The starting design was a 117-residue nanobody lying across a mostly helical face of 5-carboxymethyl-2-hydroxymuconate delta-isomerase from Psychrobacter sp. JCM 18900 (the target sequence may be just one domain). Nothing here was assayed: the structures were modelled, and every outcome was a computed judgment of the interface.

Target: MPHLTIQVTPNVSIAHEESLLKSLNKALWDSGQFKLPTDIKARIVPIKSFLVGVEDDEQANGFIYAHLKLMSGRDMATRDQLAELLVATIEEKKAQSSQGVRHCRYV

Starting nanobody: EVQLVESGGGLVQPGGSLRLSCVGSGRFGVTSTRGWYRQAPGQEPEFLARIDPIRKTDYADSVKGRFTISRDLAKSTVYLQMDYLKPEDTAVYYCNAYVRSSGEEAWGQGTQVTVSS

In silico complex, binder last:
């Protein structure tokens, strides 16, 4: 069963969290990789403590980390392509809302 | 109201190459399954190629090995690379988009490709 977890640092604002989750679940569904739309589960988890870089973060960098957990034996190419789709969906949503995502990593 | 815009058509000699582009917007940008079709005068539309949101592809036998579909998700753009063009490839080429979650479908206005000496 696919589980999508979005971890966000407190210095990154997500204007419409439910809209973002809906867009991401729709993107996963539209990929054709899942049998039932209700199998796709997504959540946003606020990060309490974080650090960007190896020194004090004077630039106040933040990040969004999207983690897609898959139970089936999909190959690495499919996993990479799903990760790219999630990034593109977040970036498209950010462009529509003017500000947002600074750094994204997906697995 | 959401549009697909084709470009890259033109006149080319037999054996030549062209690259068609199709830019989508809105819900036809990132999450759509995209395709290319063509229609010559007096003919039914012909499916050529399809690419889904994770870049899995499907080709008609008539163009397999000569045409390559690809996409750039960041630019919401789908490409059709057409190599070894023949006079029989002369047609209006249309891009298509389909969104699984909504069932919505859209077509571009078409771009002319003419293969002639």
């Amino acid at each position: 069963m696919p589980h999508l977890t979005i971890q966000v640092t407190p210095n990154v604002s997500i204007a419409h969290e439910e809209s973002l989750l809906k867009s991401l679940n729709k993107a996963l569904w539209d990929s054709g990789q899942f049998k039932l739309p209700t199998d796709i589960k997504a959540r946003i988890v606020p990060i309490k403590s974080f650090l960007v870089g190896v020194e004090d973060d004077e630039q106040a960098n933040g990040f969004i980390y999207a983690h897609l957990k898959l139970m089936s034996g999909r190959d690495m190419a499919t996993r990479d392509q799903l990760a790219e789709l999630l990034v593109a969906t977040i970036e498209e949503k950010k462009a529509q809302s003017s500000q947002g995502v600074r750094h994204c990593r997906y697995v | 109201e959401v549009q697909l815009v084709e470009s890259g058509g033109g006149l080319v000699q037999p054996g030549g190459s062209l690259r068609l582009s199709c830019v989508g917007s809105g819900r036809f940008g990132v999450t759509s399954t995209r395709g290319w079709y063509r229609q010559a005068p007096g003919q039914e539309p012909e499916f050529l190629a399809r690419i889904d949101p994770i870049r899995k592809t499907d080709y008609a036998d008539s163009v397999k090995g000569r045409f390559t579909i690809s996409r750039d998700l960041a630019k919401s753009t789908v490409y059709l690379q057409m190599d070894y063009l023949k006079p029989e490839d002369t047609a209006v080429y249309y891009c298509n988009a389909y969104v699984r979650s909504s069932g919505e479908e859209a077509w571009g206005q078409g771009t002319q490709v003419t293969v002639s000496s």

Numbering runs straight along each chain, with no antibody scheme. In CDR1, V30 rested on the target's A88 and E92, while T31 touched its A27 and hydrogen-bonded to its D30. In CDR2, P53 lay against target S31 and L85, I54 nestled among Q33, Q81 and L82, and R55 formed a salt bridge with E84. Framework L73 leaned on target E84, L85 and A88. From CDR3, R100 and S101 gripped the target around W29 and D30. Each round mutated the baseline, meaning the best design up to then.

Round 1 tried I54N/V99Y, which came out behind in the prediction. I54 had sat against target Q33, Q81 and L82, with a backbone hydrogen bond to Q81, while V99 only grazed D30. The variant could not be placed reliably. Losing a greasy side chain beside L82 may have hurt, but so may the bulky tyrosine.

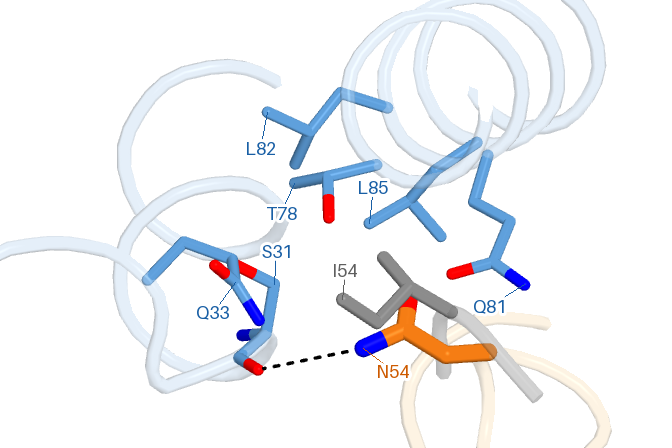
I54N near target Q33, Q81 and L82, with the old side chain gray, the new one orange and target residues blue. Dashes in these pictures mark polar contacts in a single prediction; the description keeps to bonds found in a majority of the models.

Round 2's mutation, R100T, was predicted to destabilize the complex. The arginine had lain against target W29 and D30 and hydrogen-bonded to the W29 backbone. The model gave no dependable pose for threonine, which was probably too short to do that job.

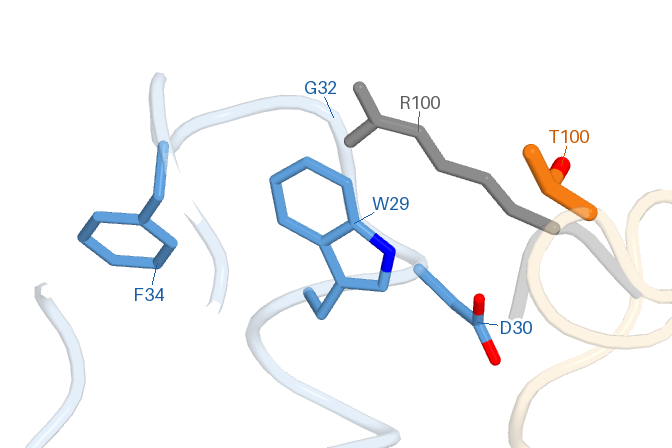
R100T beside target W29, D30 and F34.

With S101R in round 3, the nanobody was expected to be a weaker binder. Serine had hydrogen-bonded to target D30 through both backbone and side chain. Arginine next to an aspartate sounds attractive, but no convincing pose emerged, suggesting that a small hydroxyl suited the spot better than a long cation.

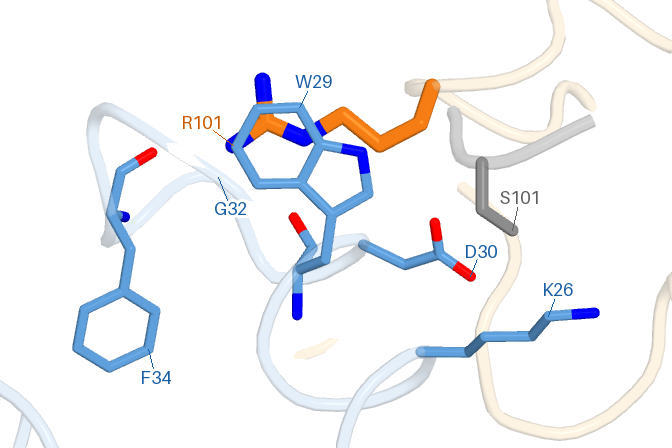
S101R laid onto the earlier design's pose, near target K26, W29 and D30.

Round 4 paired D52S/I54Y and came out behind in the prediction. D52 had hardly reached target S31, whereas I54 was well engaged with Q33, Q81 and L82. The placement became uncertain. I would suspect the ring of crowding that site, though the pair could not show it.

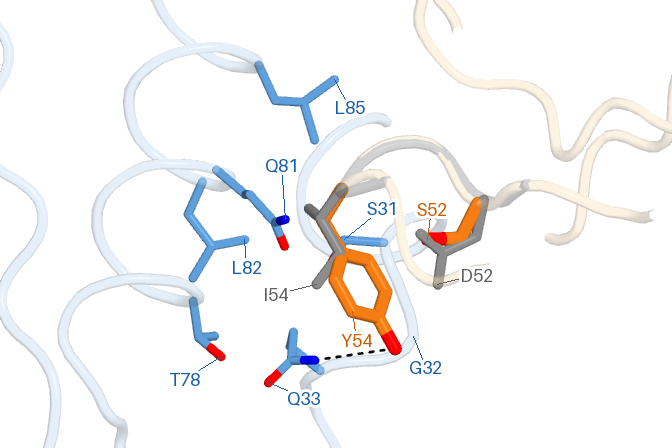
D52S/I54Y among target S31, Q33, Q81 and L82.

P53A/R55F, in round 5, was expected to bind more weakly. It removed the proline resting on target S31 and L85 along with the arginine paired to E84, and left no trustworthy pose. A looser loop or the missing charge could each have been responsible.

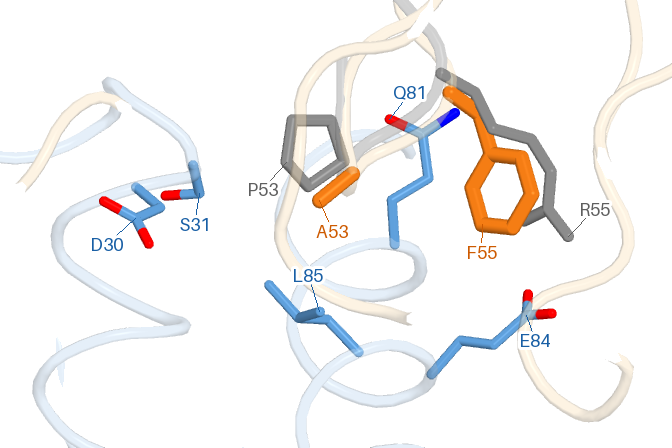
P53A/R55F with target S31, E84 and L85.

In round 6, S101P was predicted to destabilize the complex. Proline has neither a hydroxyl nor a backbone NH, so it presumably could not reproduce serine's bonds to target D30. The model settled on no clear arrangement.

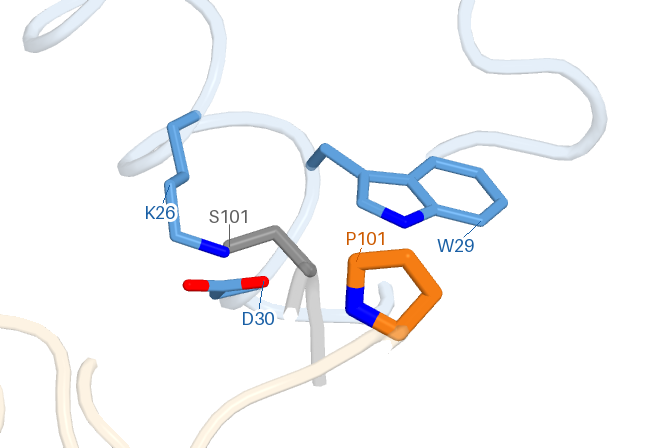
S101P next to target K26, W29 and D30.

Round 7 brought T31S/D52S, which came out ahead in the prediction and became the baseline. The binder's new S31 stayed on target A27 but let go of D30, and S52 remained as marginal as the aspartate had been. Elsewhere, V30 gained a backbone hydrogen bond to target E92, and S101 met K26. The benefit may have come from the loops resettling, and neither mutation could be credited alone.

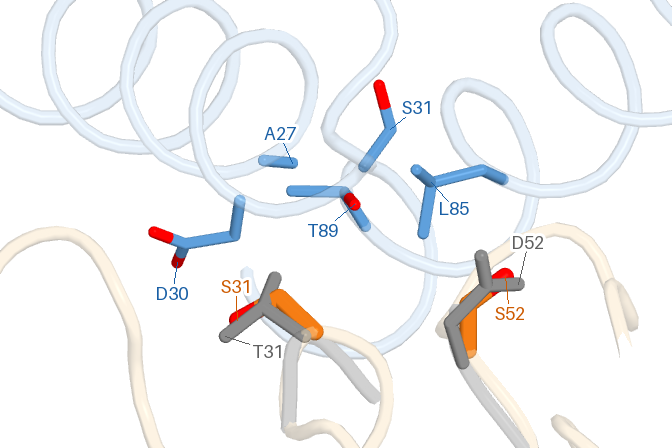
T31S/D52S near target A27, D30 and S31.

In round 8, G29S/V30I/P53L/R55G was expected to be a much weaker binder. G29 had only skimmed target E92, but V30 had held A88 and E92, P53 had covered S31 and L85, and R55 had paired with E84. With CDR1 and CDR2 both disturbed and no credible pose, the cause stayed open.

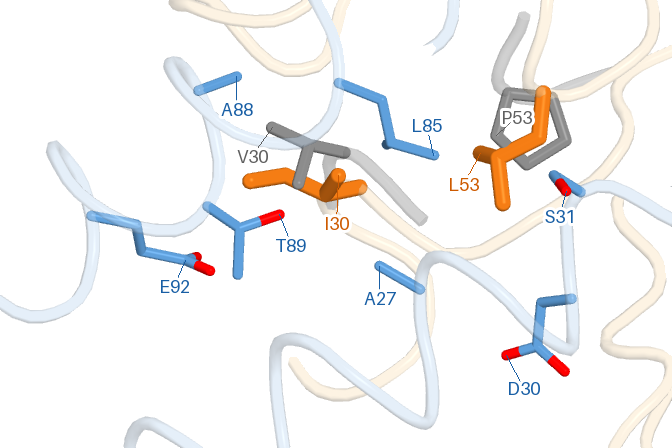
V30I and P53L facing target S31, L85, A88 and E92.

Round 9 made the single mutation V99T, which was predicted to stabilize the complex and was carried forward. Valine had scarcely met target D30, while threonine settled against it. Neighbouring R100 gained hydrogen bonds between its own backbone and D30 and to the backbone of target F34, although I54 lost its bond to Q81. A polar residue of valine's size probably sat more comfortably by the carboxylate and helped seat CDR3.

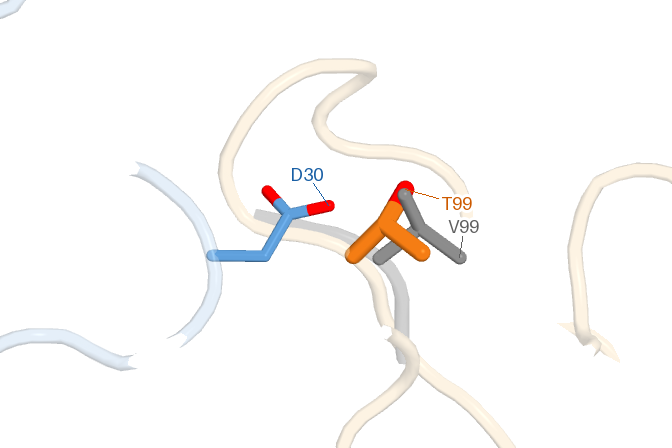
V99T beside target D30.

V30Y/S31E followed in round 10 and fell far behind in the prediction. In the baseline, the binder's S31 touched target A27 and by now hydrogen-bonded to D30. Glutamate instead put a negative charge beside that aspartate, a likely source of repulsion. Tyrosine kept target T89 and E92 and reached L85, but gave up valine's contact with A88 and backbone bond to E92. Binder L73 also left A88, and a new bond from K56 to target T78 did not make up the difference.

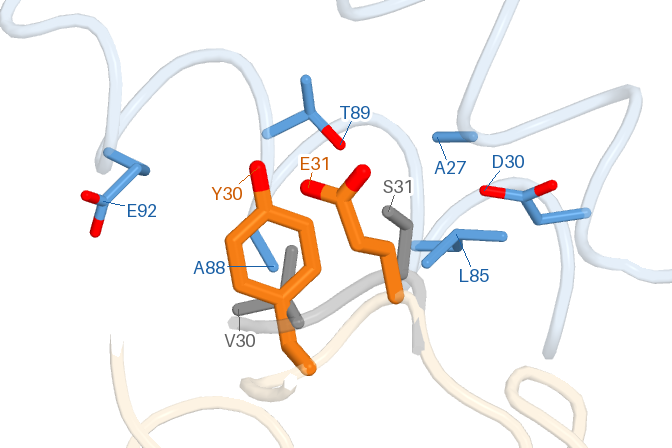
V30Y/S31E with target A27, D30, L85, T89 and E92.

Round 11 combined P53N/I54T/R55H/T99E and was predicted to destabilize the complex severely. The CDR2 mutations put polar residues where proline and isoleucine had covered target L85 and L82, and removed the arginine then engaging Q81 and E84. T99E placed an acid at a position touching target D30. No reliable pose resulted, and any of these could have contributed.

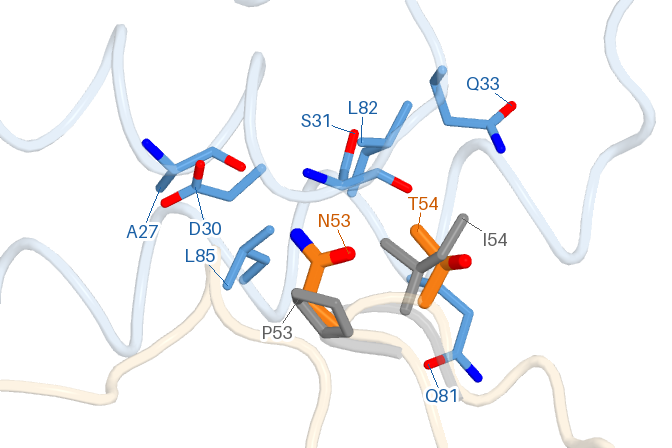
P53N and I54T laid onto the earlier design's pose, near target S31, Q33, L82 and L85.

G29N alone, in round 12, was expected to give a weaker binder. Like glycine, asparagine only brushed target E92. The binder's S31 gained contact with target D30, but V30 lost both its packing and its backbone bond to E92, and R100 lost its backbone bond to D30. The added side chain seemed to shift the loop without finding a partner.

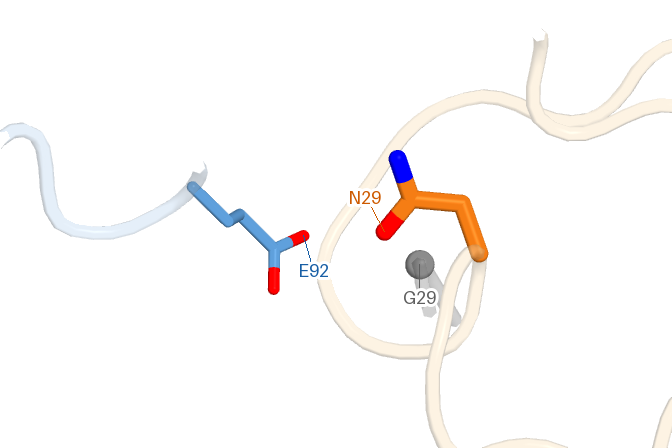
G29N near target E92.

Round 13 tested G29N/V30H/S31T/I54M, which came out ahead in the prediction and took over as the baseline. This time N29 hydrogen-bonded to target K26 and E92. H30 covered A88, T89 and E92 as valine had, trading the backbone bond to E92 for bonds to T89's side chain and backbone. The restored T31 bonded to target K26 and D30 while resting on A27 and D30. M54 kept isoleucine's partners and extended to target S31 and T78.

Around them, L73 exchanged target A88 for L85, P53 slipped off target S31, and R100 stopped packing against D30. Since G29N had been unfavorable alone, its value apparently depended on the accompanying mutations, and the gain belonged to the set.

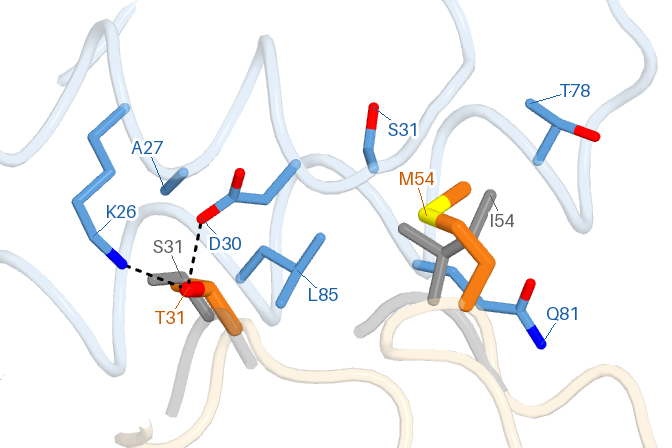
S31T and I54M with target K26, A27, D30, S31, T78 and Q81.

In round 14, S101V came out behind in the prediction. Valine touched target K26 but made none of serine's hydrogen bonds to D30. T99 picked up a bond to D30 and R100 leaned on it again, yet T31 lost its hold there and N29 lost K26. As with arginine and proline, giving up the small hydroxyl looked costly.

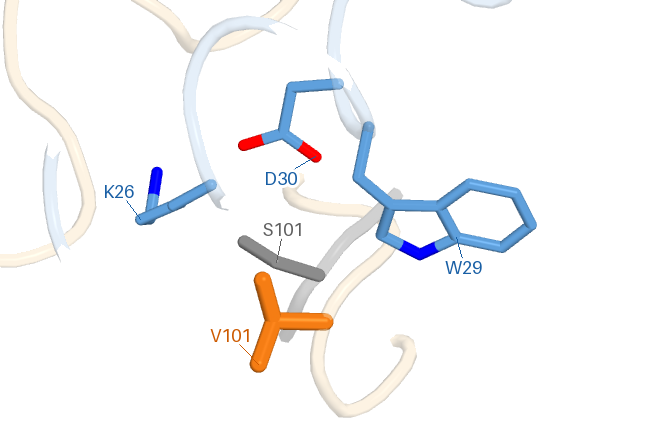
S101V against target K26, W29 and D30.

Round 15's R27W/M54K was expected to be a far weaker binder. R27 had bonded to target K26 through its backbone, and M54 had spanned target S31, Q33, T78, Q81 and L82. The model could not dock the variant with confidence. Burying a charge near L82 was a plausible penalty, though tryptophan may also have disturbed CDR1.

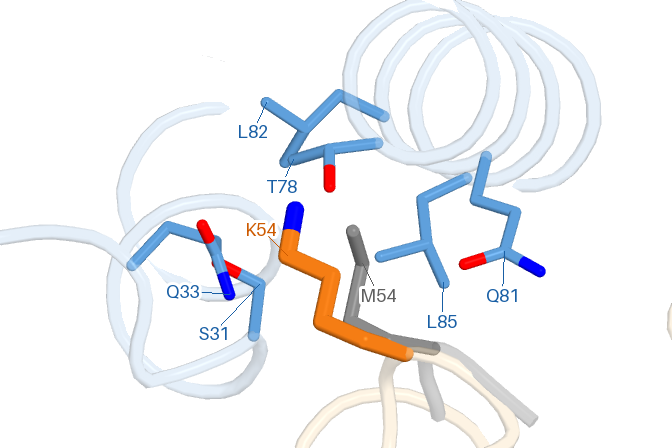
M54K laid onto the earlier design's pose, among target Q33, T78, Q81 and L82.

For round 16, P53V/T99I was predicted to destabilize the complex strongly. Proline had rested on target L85 and threonine on D30, and the variant's position was left in doubt. Valine lacks proline's backbone constraint, and isoleucine removed the hydroxyl introduced in round 9, so both were reasonable suspects.

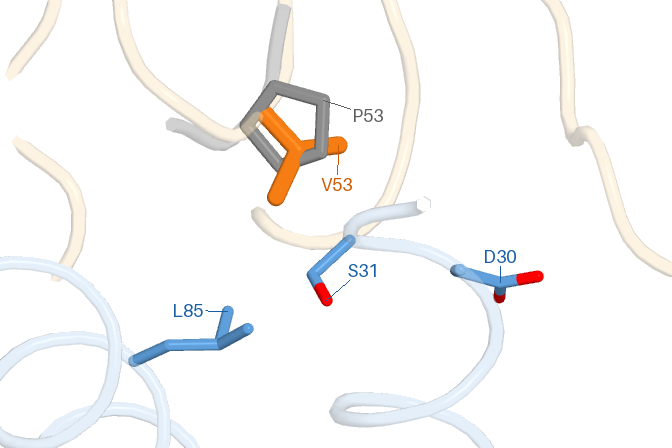
P53V near target S31 and L85.

Round 17 changed only M54F and landed far behind in the prediction. Phenylalanine kept target S31, Q33, Q81 and L82, added L85 and made a backbone bond to Q81. It lost T78, however, and P53 came off L85. Those contacts hardly explained so large a drop, though a rigid ring may have fitted less well than a flexible chain.

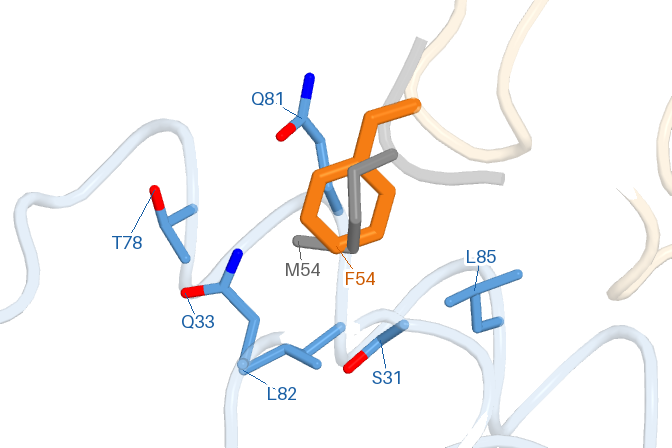
M54F among target S31, Q33, T78, Q81, L82 and L85.

T31Q/R55S, in round 18, was expected to bind much more weakly. Glutamine kept only target A27, dropping threonine's bonds to K26 and D30. Serine hydrogen-bonded to target Q81, but the E84 salt bridge was gone. N29 also lost target K26 and H30 came away from E92, so both loops appeared to loosen.

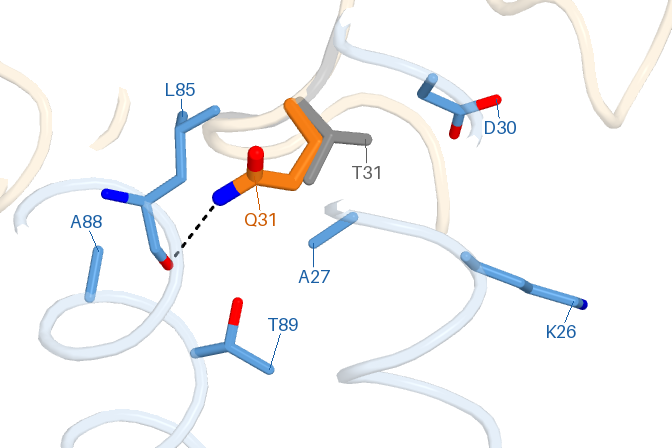
T31Q near target K26, A27 and D30.

Round 19 tried P53G/R55Q/T99V/R100H, which was predicted to destabilize the complex badly. It replaced the residues contacting target L85, E84 and D30, as well as the arginine bonded to the W29 and F34 backbones, and yielded no believable pose. T99V and the loss of R100 agreed with rounds 9 and 2, but their shares could not be separated.

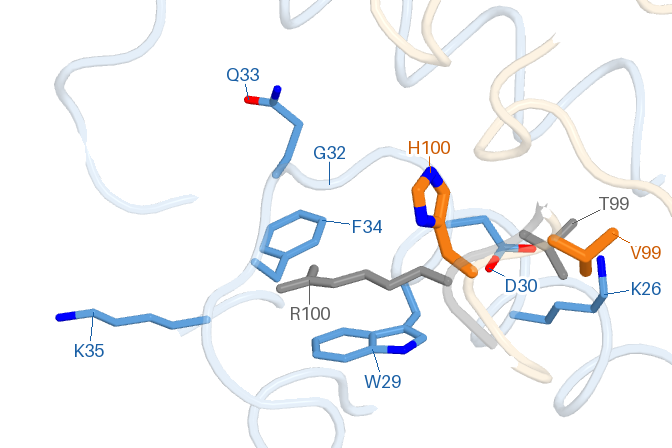
T99V and R100H laid onto the earlier design's pose, by target W29, D30 and F34.

The best design overall was the one from round 13, carrying G29N/V30H/D52S/I54M/V99T relative to the start. It was expected to be a far stronger binder than the starting nanobody, although its modelled interface was only moderately confident.

Final nanobody: EVQLVESGGGLVQPGGSLRLSCVGSGRFNHTSTRGWYRQAPGQEPEFLARISPMRKTDYADSVKGRFTISRDLAKSTVYLQMDYLKPEDTAVYYCNAYTRSSGEEAWGQGTQVTVSS

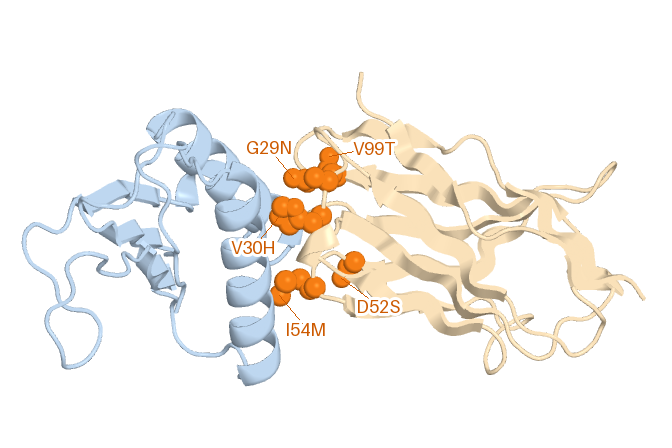
The whole final complex, with the target pale blue, the binder pale orange and side chains that differ from the start as orange spheres.

For this target, the predictions favored surrounding its D30 with small hydroxyl side chains: threonine at binder position 99, serine at 101, and threonine or serine at 31. They also favored arginine at 100, reaching the backbone of target W29 and F34. Single mutations gave the clearest support for positions 99 to 101.

On the neighbouring helix, they favored a flexible, nonaromatic hydrophobe at binder position 54 against target Q81 and L82, with P53 and L73 on L85 and R55 paired to E84, although P53 and R55 were only changed in combinations and L73 never was. In CDR1, N29 and H30 supplied hydrogen bonds to target K26, E92 and T89, but were favored only as part of a set. The things to avoid, going by these predictions, were acids beside target D30, aromatic or polar residues at binder position 54, and replacing R100 or S101.